Antibody Fv variants against a SnoaL-like domain-containing protein from Bradyrhizobium

Target sequence: MTAQAMNRASAEPFVAAWCASWRKVDIDAVVGHFADDAQMRSPLALTLTGSPTVTGAENIRAYWRKAYGHIESADLKILSWSFDDTIARLTVWWQLGDTRASEFMDFDDAGRVVRSEAFYGK

Starting Fv, numbered sequentially along each chain: VH: QITLKESGPTLVKPTQTLTLTCTFSGFTGYNFLDKTSWIRQPPGKALEWLASISTSDKKVYNPSLKSRLTVTKDTSKNQVVLTMTNMDPVDTATYYCARDDNLQIAYWGQGTLVTVSS VL: DIQMTQSPSSLSTSVGDRVTITCRASQDVEDFFAWYQQKPGKAPKLLIYDATTLQSGVASRFSGSGSGTDFTFTISSLQPEDVATYFCQQSRRTPLTFGQGTKLEIK

The two are predicted to dock like this:
Amino acid sequence: MTAQAMNRASAEPFVAAWCASWRKVDIDAVVGHFADDAQMRSPLALTLTGSPTVTGAENIRAYWRKAYGHIESADLKILSWSFDDTIARLTVWWQLGDTRASEFMDFDDAGRVVRSEAFYGK
Amino acid sequence: QITLKESGPTLVKPTQTLTLTCTFSGFTGYNFLDKTSWIRQPPGKALEWLASISTSDKKVYNPSLKSRLTVTKDTSKNQVVLTMTNMDPVDTATYYCARDDNLQIAYWGQGTLVTVSS
Amino acid sequence: DIQMTQSPSSLSTSVGDRVTITCRASQDVEDFFAWYQQKPGKAPKLLIYDATTLQSGVASRFSGSGSGTDFTFTISSLQPEDVATYFCQQSRRTPLTFGQGTKLEIK
């Protein structure tokens, strides 16, 4: 694991890897990008765990296993993404079947995700 | 109030294609992973899962029947449709549609008995 | 395919008695596991999901335990309306599979 700060150049391969991991539903690979104390927010987490916020990489792993552990593959498409070098924030617009969503990710100085949040619908 | 209702023929001849429609209403939650499933039960036997289709249009089929099954949805009509080809008397069963509540199969239609005979 | 084997196949007991039904999965299903009740001529009713979680609106006398391959369903005090067939089900892997059922009757 390379400990480098995120910037626009490193964000591009990150998005590609993130997409590839989710297409295979490789939860371990996706969680591997997260800091140990990362926070993830999602409307799906509210329905599955009782809270829209999941704190800690191991809790995020458990939540994603519950949600997706029975799914073998996903037809995830990246519609667009952008990265703000000033605050190290990635925003991704993606689509899974009929569902569209956006998601942002914030990174620490080692290039790990410390916060992410998904927005669904519309 | 969430409701599901199966509709289609109750008598089918061997080799014919069965088409069943599940019409549902009253669903208020958003969860793109929740599925609508088709499940059958031959008289006096265990339930057998046939196919599922998620809100995000992911389709999954029972491998033993995959070549005979097609599941589709029409979101504008709140319908999920099952097509099963080459029906045989052993396919006589009550056919249910069922829908997830938070990834658990919780809402079931009343079922429709489909008899396959000459 | 993951086979689900229930025991016993039928059970006859008295109102007020504790009922225990077991289910074994042929492979590890973690907690992707549910229990259903089915009365004659009716669709199954979900009682317990994630192996131990009671579905909303289901009476507290019903409970489930276990994980992995060995699961137990319990009715703490049998009521007349509990006469039904009970099924286990795994959702860890497709095809989703159900147990053959346990028919519960009152003496």

All structures and binding effects here are computed, not measured.

1. What happens with asparagine in place of heavy-chain Thr55, which has no stable target contact, and aspartate in place of heavy-chain Leu103, which rests against target Leu48 and Ala67? Prediction: The mutant is expected to be a far weaker binder than the starting design, which is kept. No reliable pose emerges. A charge on a nonpolar patch is the likely problem, though the two mutations are not tested separately.

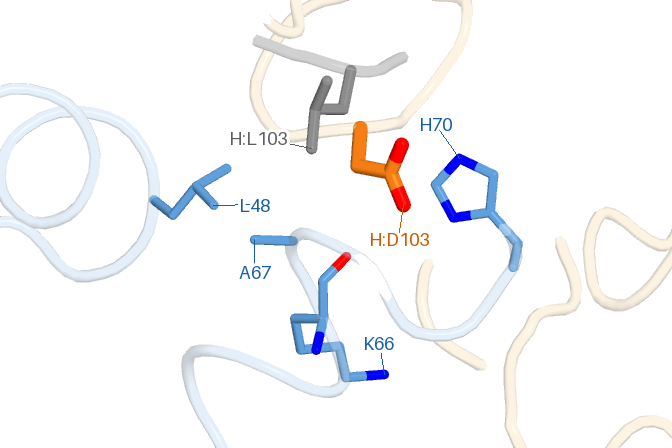
Aspartate (orange) in place of heavy-chain Leu103 (gray), with target Leu48, Lys66, Ala67 and His70 in blue. Throughout, dashed lines are the polar contacts of just the one model drawn; a bond that most other predictions lack is treated as absent in the text.

2. Heavy-chain Phe32, in CDR-H1, lies against target Thr99 and Tyr120. What does tryptophan in its place do? Prediction: It is predicted to diminish binding sharply and is dropped. The complex cannot be modelled with confidence, but the larger ring may not fit the space that phenylalanine fills.

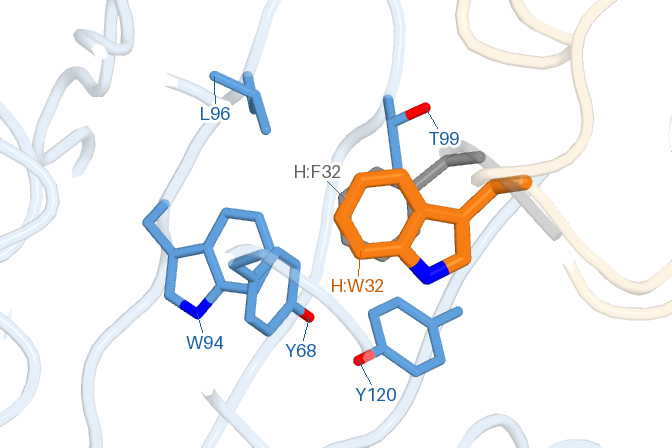
Tryptophan in place of heavy-chain Phe32, with target Tyr68, Trp94, Leu96, Thr99 and Tyr120.

3. What about isoleucine in place of light-chain Thr94, a CDR-L3 residue that grazes target Glu72? Prediction: Predicted binding is reduced, so threonine stays. The mutant's pose is uncertain, though a small polar side chain may suit the neighboring carboxylate better than a hydrocarbon does.

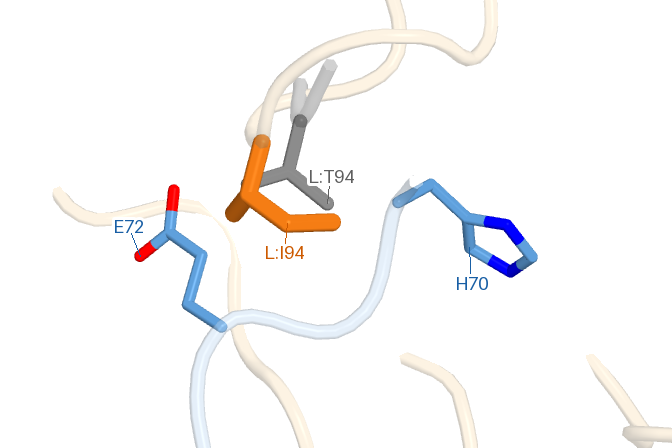
Isoleucine in place of light-chain Thr94, with target His70 and Glu72.

4. Heavy-chain Ser54 makes no lasting target contact, while heavy-chain Asn102 hydrogen-bonds to the target's Thr47 backbone and touches its Leu48. What follows from tyrosine in place of Ser54 and lysine in place of Asn102? Prediction: The pair is predicted to boost binding, and both mutations are carried forward. Tyr54 brushes target His70 and Ile71, while Lys102 lacks the hydrogen bond and only skims Thr47 and Leu48. Tyrosine's longer reach may help, but such light contacts neither explain the gain nor show which mutation supplies it.

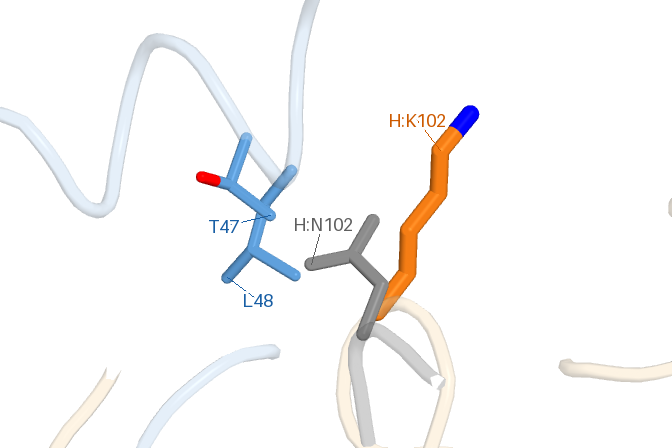
Lysine in place of heavy-chain Asn102, with target Thr47 and Leu48.

5. In CDR-H3, heavy-chain Lys102 skims target Thr47 and Leu48, and heavy-chain Leu103 sits against target Leu48 and Ala67. How does a mutant fare with histidine in place of Lys102 and alanine in place of Leu103? Prediction: It is expected to be a much weaker binder than the best design so far and is set aside. There is no dependable pose. Losing leucine's nonpolar bulk would explain both this result and mutant 1, although each includes a second mutation.

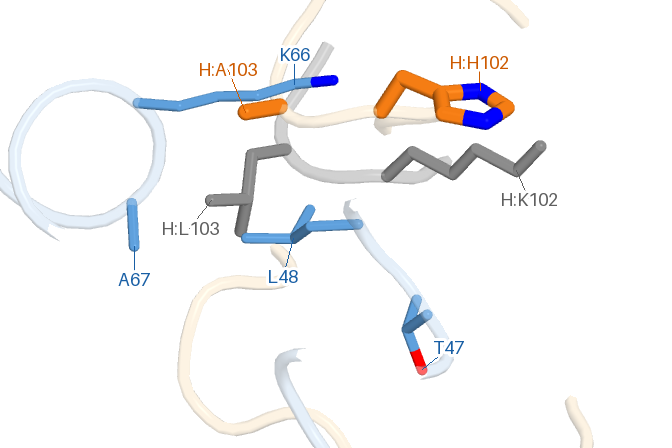
Histidine and alanine in place of heavy-chain Lys102 and Leu103, with target Thr47, Leu48, Lys66 and Ala67.

6. Light-chain Phe32, in CDR-L1, lies against target Arg65, Gly69 and His70. What does serine in its place do? Prediction: This mutation is expected to hurt and is not kept. Serine makes no stable contact. Nearby interactions shift too, with light-chain Asp31 moving its salt bridge from target Arg65 to Lys66. New heavy-chain contacts with target Ile71 and Ser73 apparently do not make up for the missing ring.

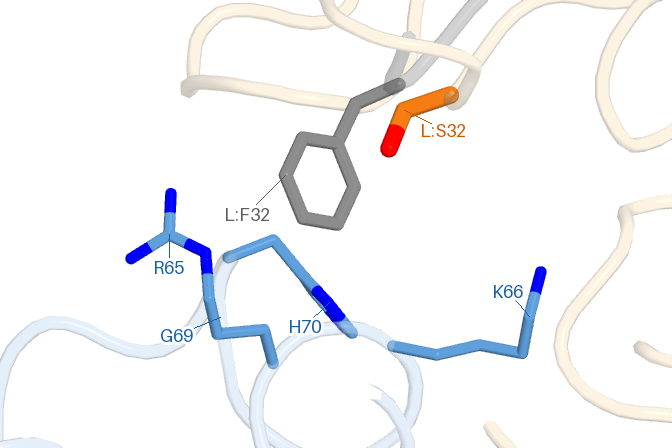
Serine in place of light-chain Phe32, with target Arg65, Lys66, Gly69 and His70.

7. Heavy-chain Asn31 lightly touches target Leu44 and Thr47, and light-chain Arg92 hydrogen-bonds to the backbone of target Gly69. What comes of phenylalanine in place of Asn31 with asparagine in place of Arg92? Prediction: Predicted binding is greatly reduced, and neither mutation is retained. Without a trustworthy pose the cause is unclear: the ring may crowd the target, or the shorter asparagine may not reach Gly69.

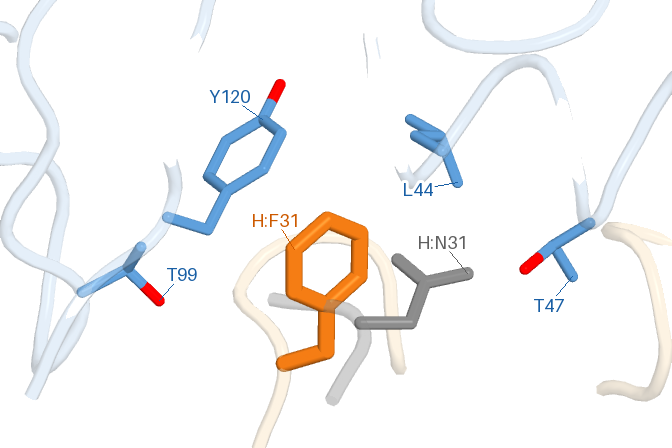
Phenylalanine in place of heavy-chain Asn31, with target Leu44, Thr47, Thr99 and Tyr120.

8. Heavy-chain Ser56, in CDR-H2, shares a backbone-to-backbone hydrogen bond with target Asp98. What is the effect of phenylalanine in its place? Prediction: Predicted binding is improved, making this the best design so far. The ring settles against target Ile71 and Leu96, and heavy-chain Tyr54 now presses on Ile71 too. Covering this hydrophobic patch probably outweighs the lost hydrogen bond.

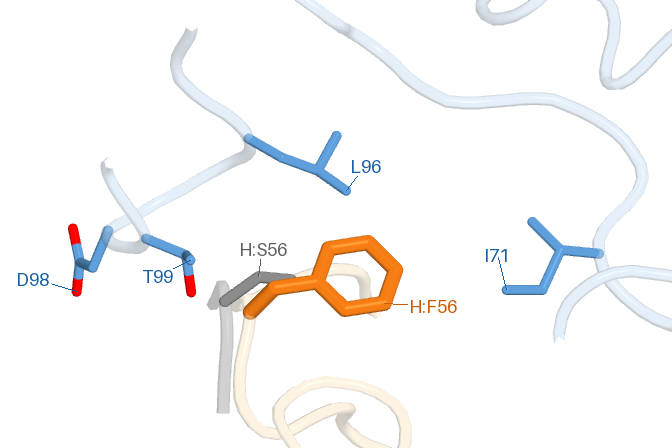
Phenylalanine in place of heavy-chain Ser56, with target Ile71, Leu96, Asp98 and Thr99.

9. What about leucine in place of light-chain Phe32, which now rests on target Gly69 and His70? Prediction: Leucine is expected to hurt badly, so phenylalanine stays. The new side chain contacts target Lys66 instead, and light-chain Arg92 loses its hydrogen bond to Gly69. Hydrophobicity alone seems insufficient here, perhaps because a flat ring fits this target loop better than a branched chain.

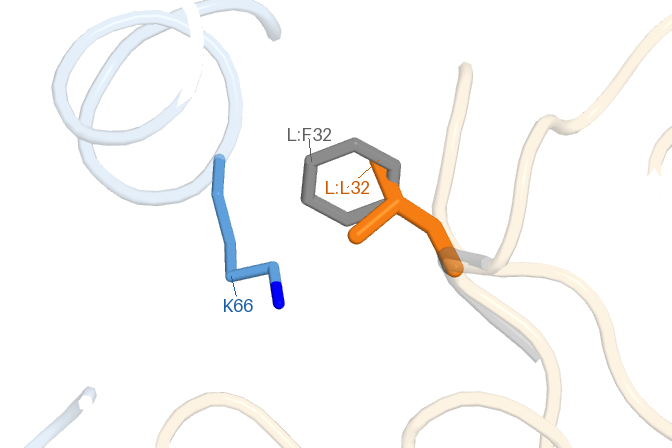
Leucine in place of light-chain Phe32, with target Lys66 and the previous binder overlaid on the new pose.

10. Heavy-chain Phe56 covers target Ile71 and Leu96. How does leucine in its place compare? Prediction: The mutant is expected to be a weaker binder and is dropped. Leucine holds on to Leu96 but not Ile71, suggesting that it is too small to span the patch.

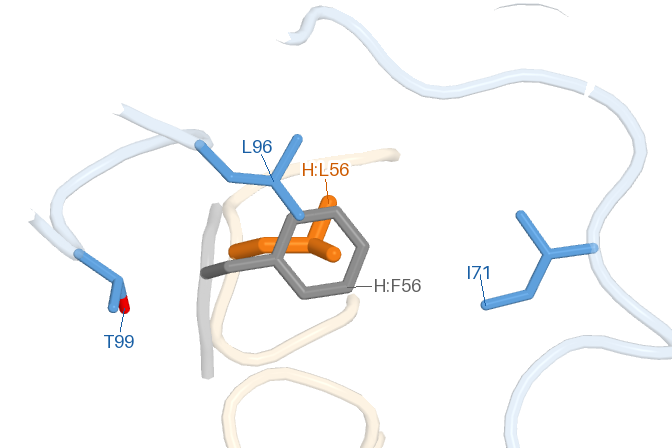
Leucine in place of heavy-chain Phe56, with target Ile71, Leu96 and Thr99.

11. Light-chain Phe32 contacts target Gly69 and His70, and light-chain Asp50, in CDR-L2, forms a salt bridge with target Lys66. What happens with proline in place of Phe32 and asparagine in place of Asp50? Prediction: Together they are predicted to diminish binding severely, and both are discarded. Proline has no consistent contact, and the neutral asparagine only grazes target Leu48 and Lys66. Losing the ring and losing the charge pair may both contribute.

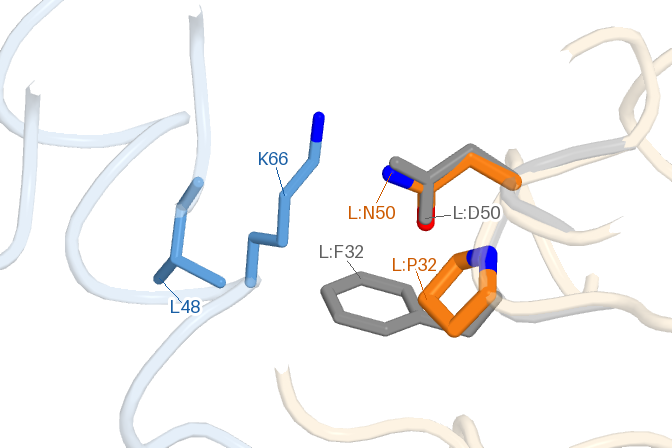
Proline and asparagine in place of light-chain Phe32 and Asp50, with target Leu48 and Lys66 and the previous binder overlaid on the new pose.

12. What does methionine do in place of light-chain Phe32, the ring beside target Gly69 and His70? Prediction: Predicted binding is reduced, and the best design so far stands. Methionine lies along target Arg65 and Lys66, while light-chain Arg92 loses its bond to Gly69 and ends up near the similarly charged Arg65. As with leucine, a nonaromatic side chain appears to seat this region less well.

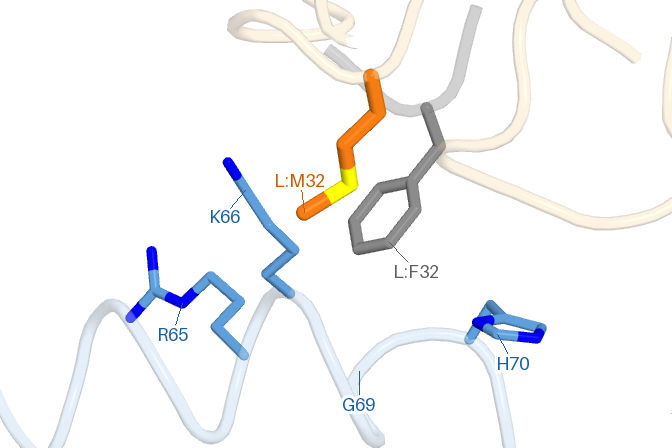
Methionine in place of light-chain Phe32, with target Arg65, Lys66, Gly69 and His70.

13. Heavy-chain Phe56 rests on target Ile71 and Leu96, and heavy-chain Lys102 just reaches target Thr47 and Leu48. What follows from tryptophan in place of Phe56 and tyrosine in place of Lys102? Prediction: The combination is expected to hurt and is not carried forward. Tryptophan keeps both partners, and tyrosine makes fuller contact with Thr47 and Leu48. The contacts do not explain the loss, and either mutation could be responsible.

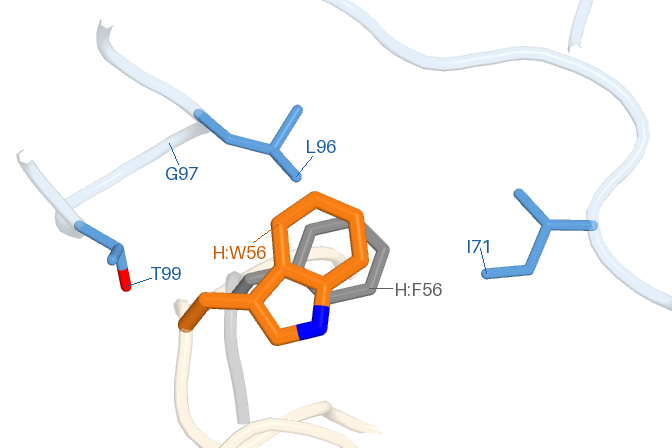
Tryptophan in place of heavy-chain Phe56, with target Ile71, Leu96, Gly97 and Thr99.

14. Heavy-chain Asp57, in CDR-H2, sits close to target Asp98. What does glycine in its place do? Prediction: The mutation is expected to help and is kept. Glycine hardly touches Asp98, but heavy-chain Phe56 gains a backbone-to-backbone hydrogen bond with it. Removing the repulsion between two carboxylates probably lets the loop settle, perhaps aided by glycine's flexibility.

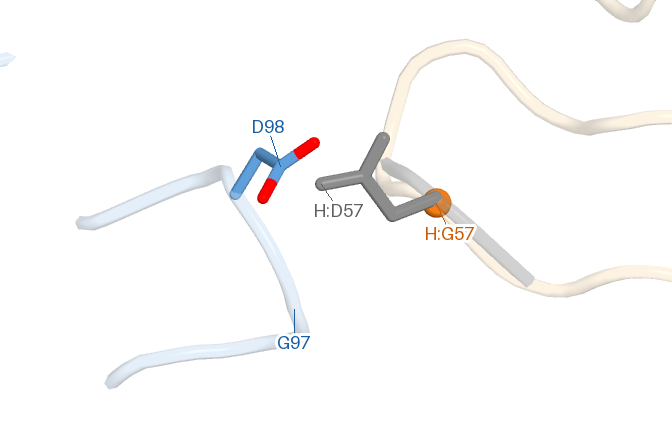
Glycine in place of heavy-chain Asp57, with target Gly97 and Asp98.

Mutant 14 is the best design overall and is expected to be a far stronger binder than the start. Its mutations are all in the heavy chain: tyrosine in place of Ser54, phenylalanine in place of Ser56, glycine in place of Asp57 and lysine in place of Asn102.

Final sequence: VH: QITLKESGPTLVKPTQTLTLTCTFSGFTGYNFLDKTSWIRQPPGKALEWLASIYTFGKKVYNPSLKSRLTVTKDTSKNQVVLTMTNMDPVDTATYYCARDDKLQIAYWGQGTLVTVSS VL: DIQMTQSPSSLSTSVGDRVTITCRASQDVEDFFAWYQQKPGKAPKLLIYDATTLQSGVASRFSGSGSGTDFTFTISSLQPEDVATYFCQQSRRTPLTFGQGTKLEIK

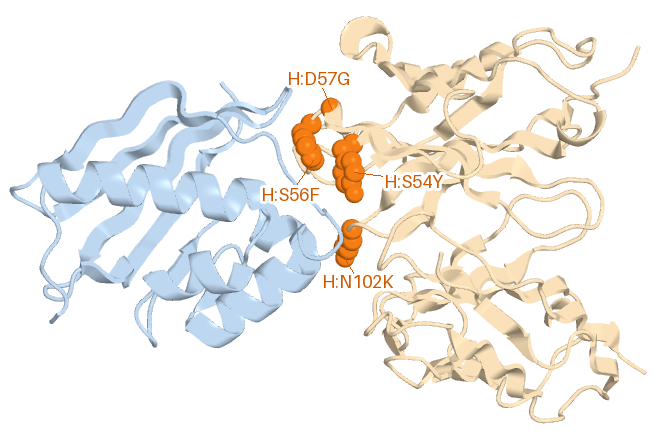
The final complex, with the target pale blue, the binder pale orange and side chains that differ from the start as orange spheres.

For this target, the predictions favor an aromatic CDR-H2. Heavy-chain Phe56 meets target Leu96 and is preferred to serine or leucine, while glycine is preferred to aspartate at heavy-chain position 57, beside target Asp98. In the final model, heavy-chain Tyr54 lies against target His70 and Ile71 and hydrogen-bonds to His70, though its benefit is never isolated.

They also favor keeping heavy-chain Phe32, which ends up among target Leu44, Tyr68, Leu96, Thr99 and Tyr120, and light-chain Phe32 against target Gly69. Evidence from paired mutations alone supports nonpolar heavy-chain Leu103 at target Leu48 and Ala67, acidic light-chain Asp50 at target Lys66, and light-chain Arg92 as a hydrogen-bond donor to the target's Gly69 backbone.

The predictions argue against enlarging heavy-chain Phe32 to tryptophan, giving up the ring of light-chain Phe32, putting isoleucine in place of light-chain Thr94, or setting a negative charge next to target Asp98.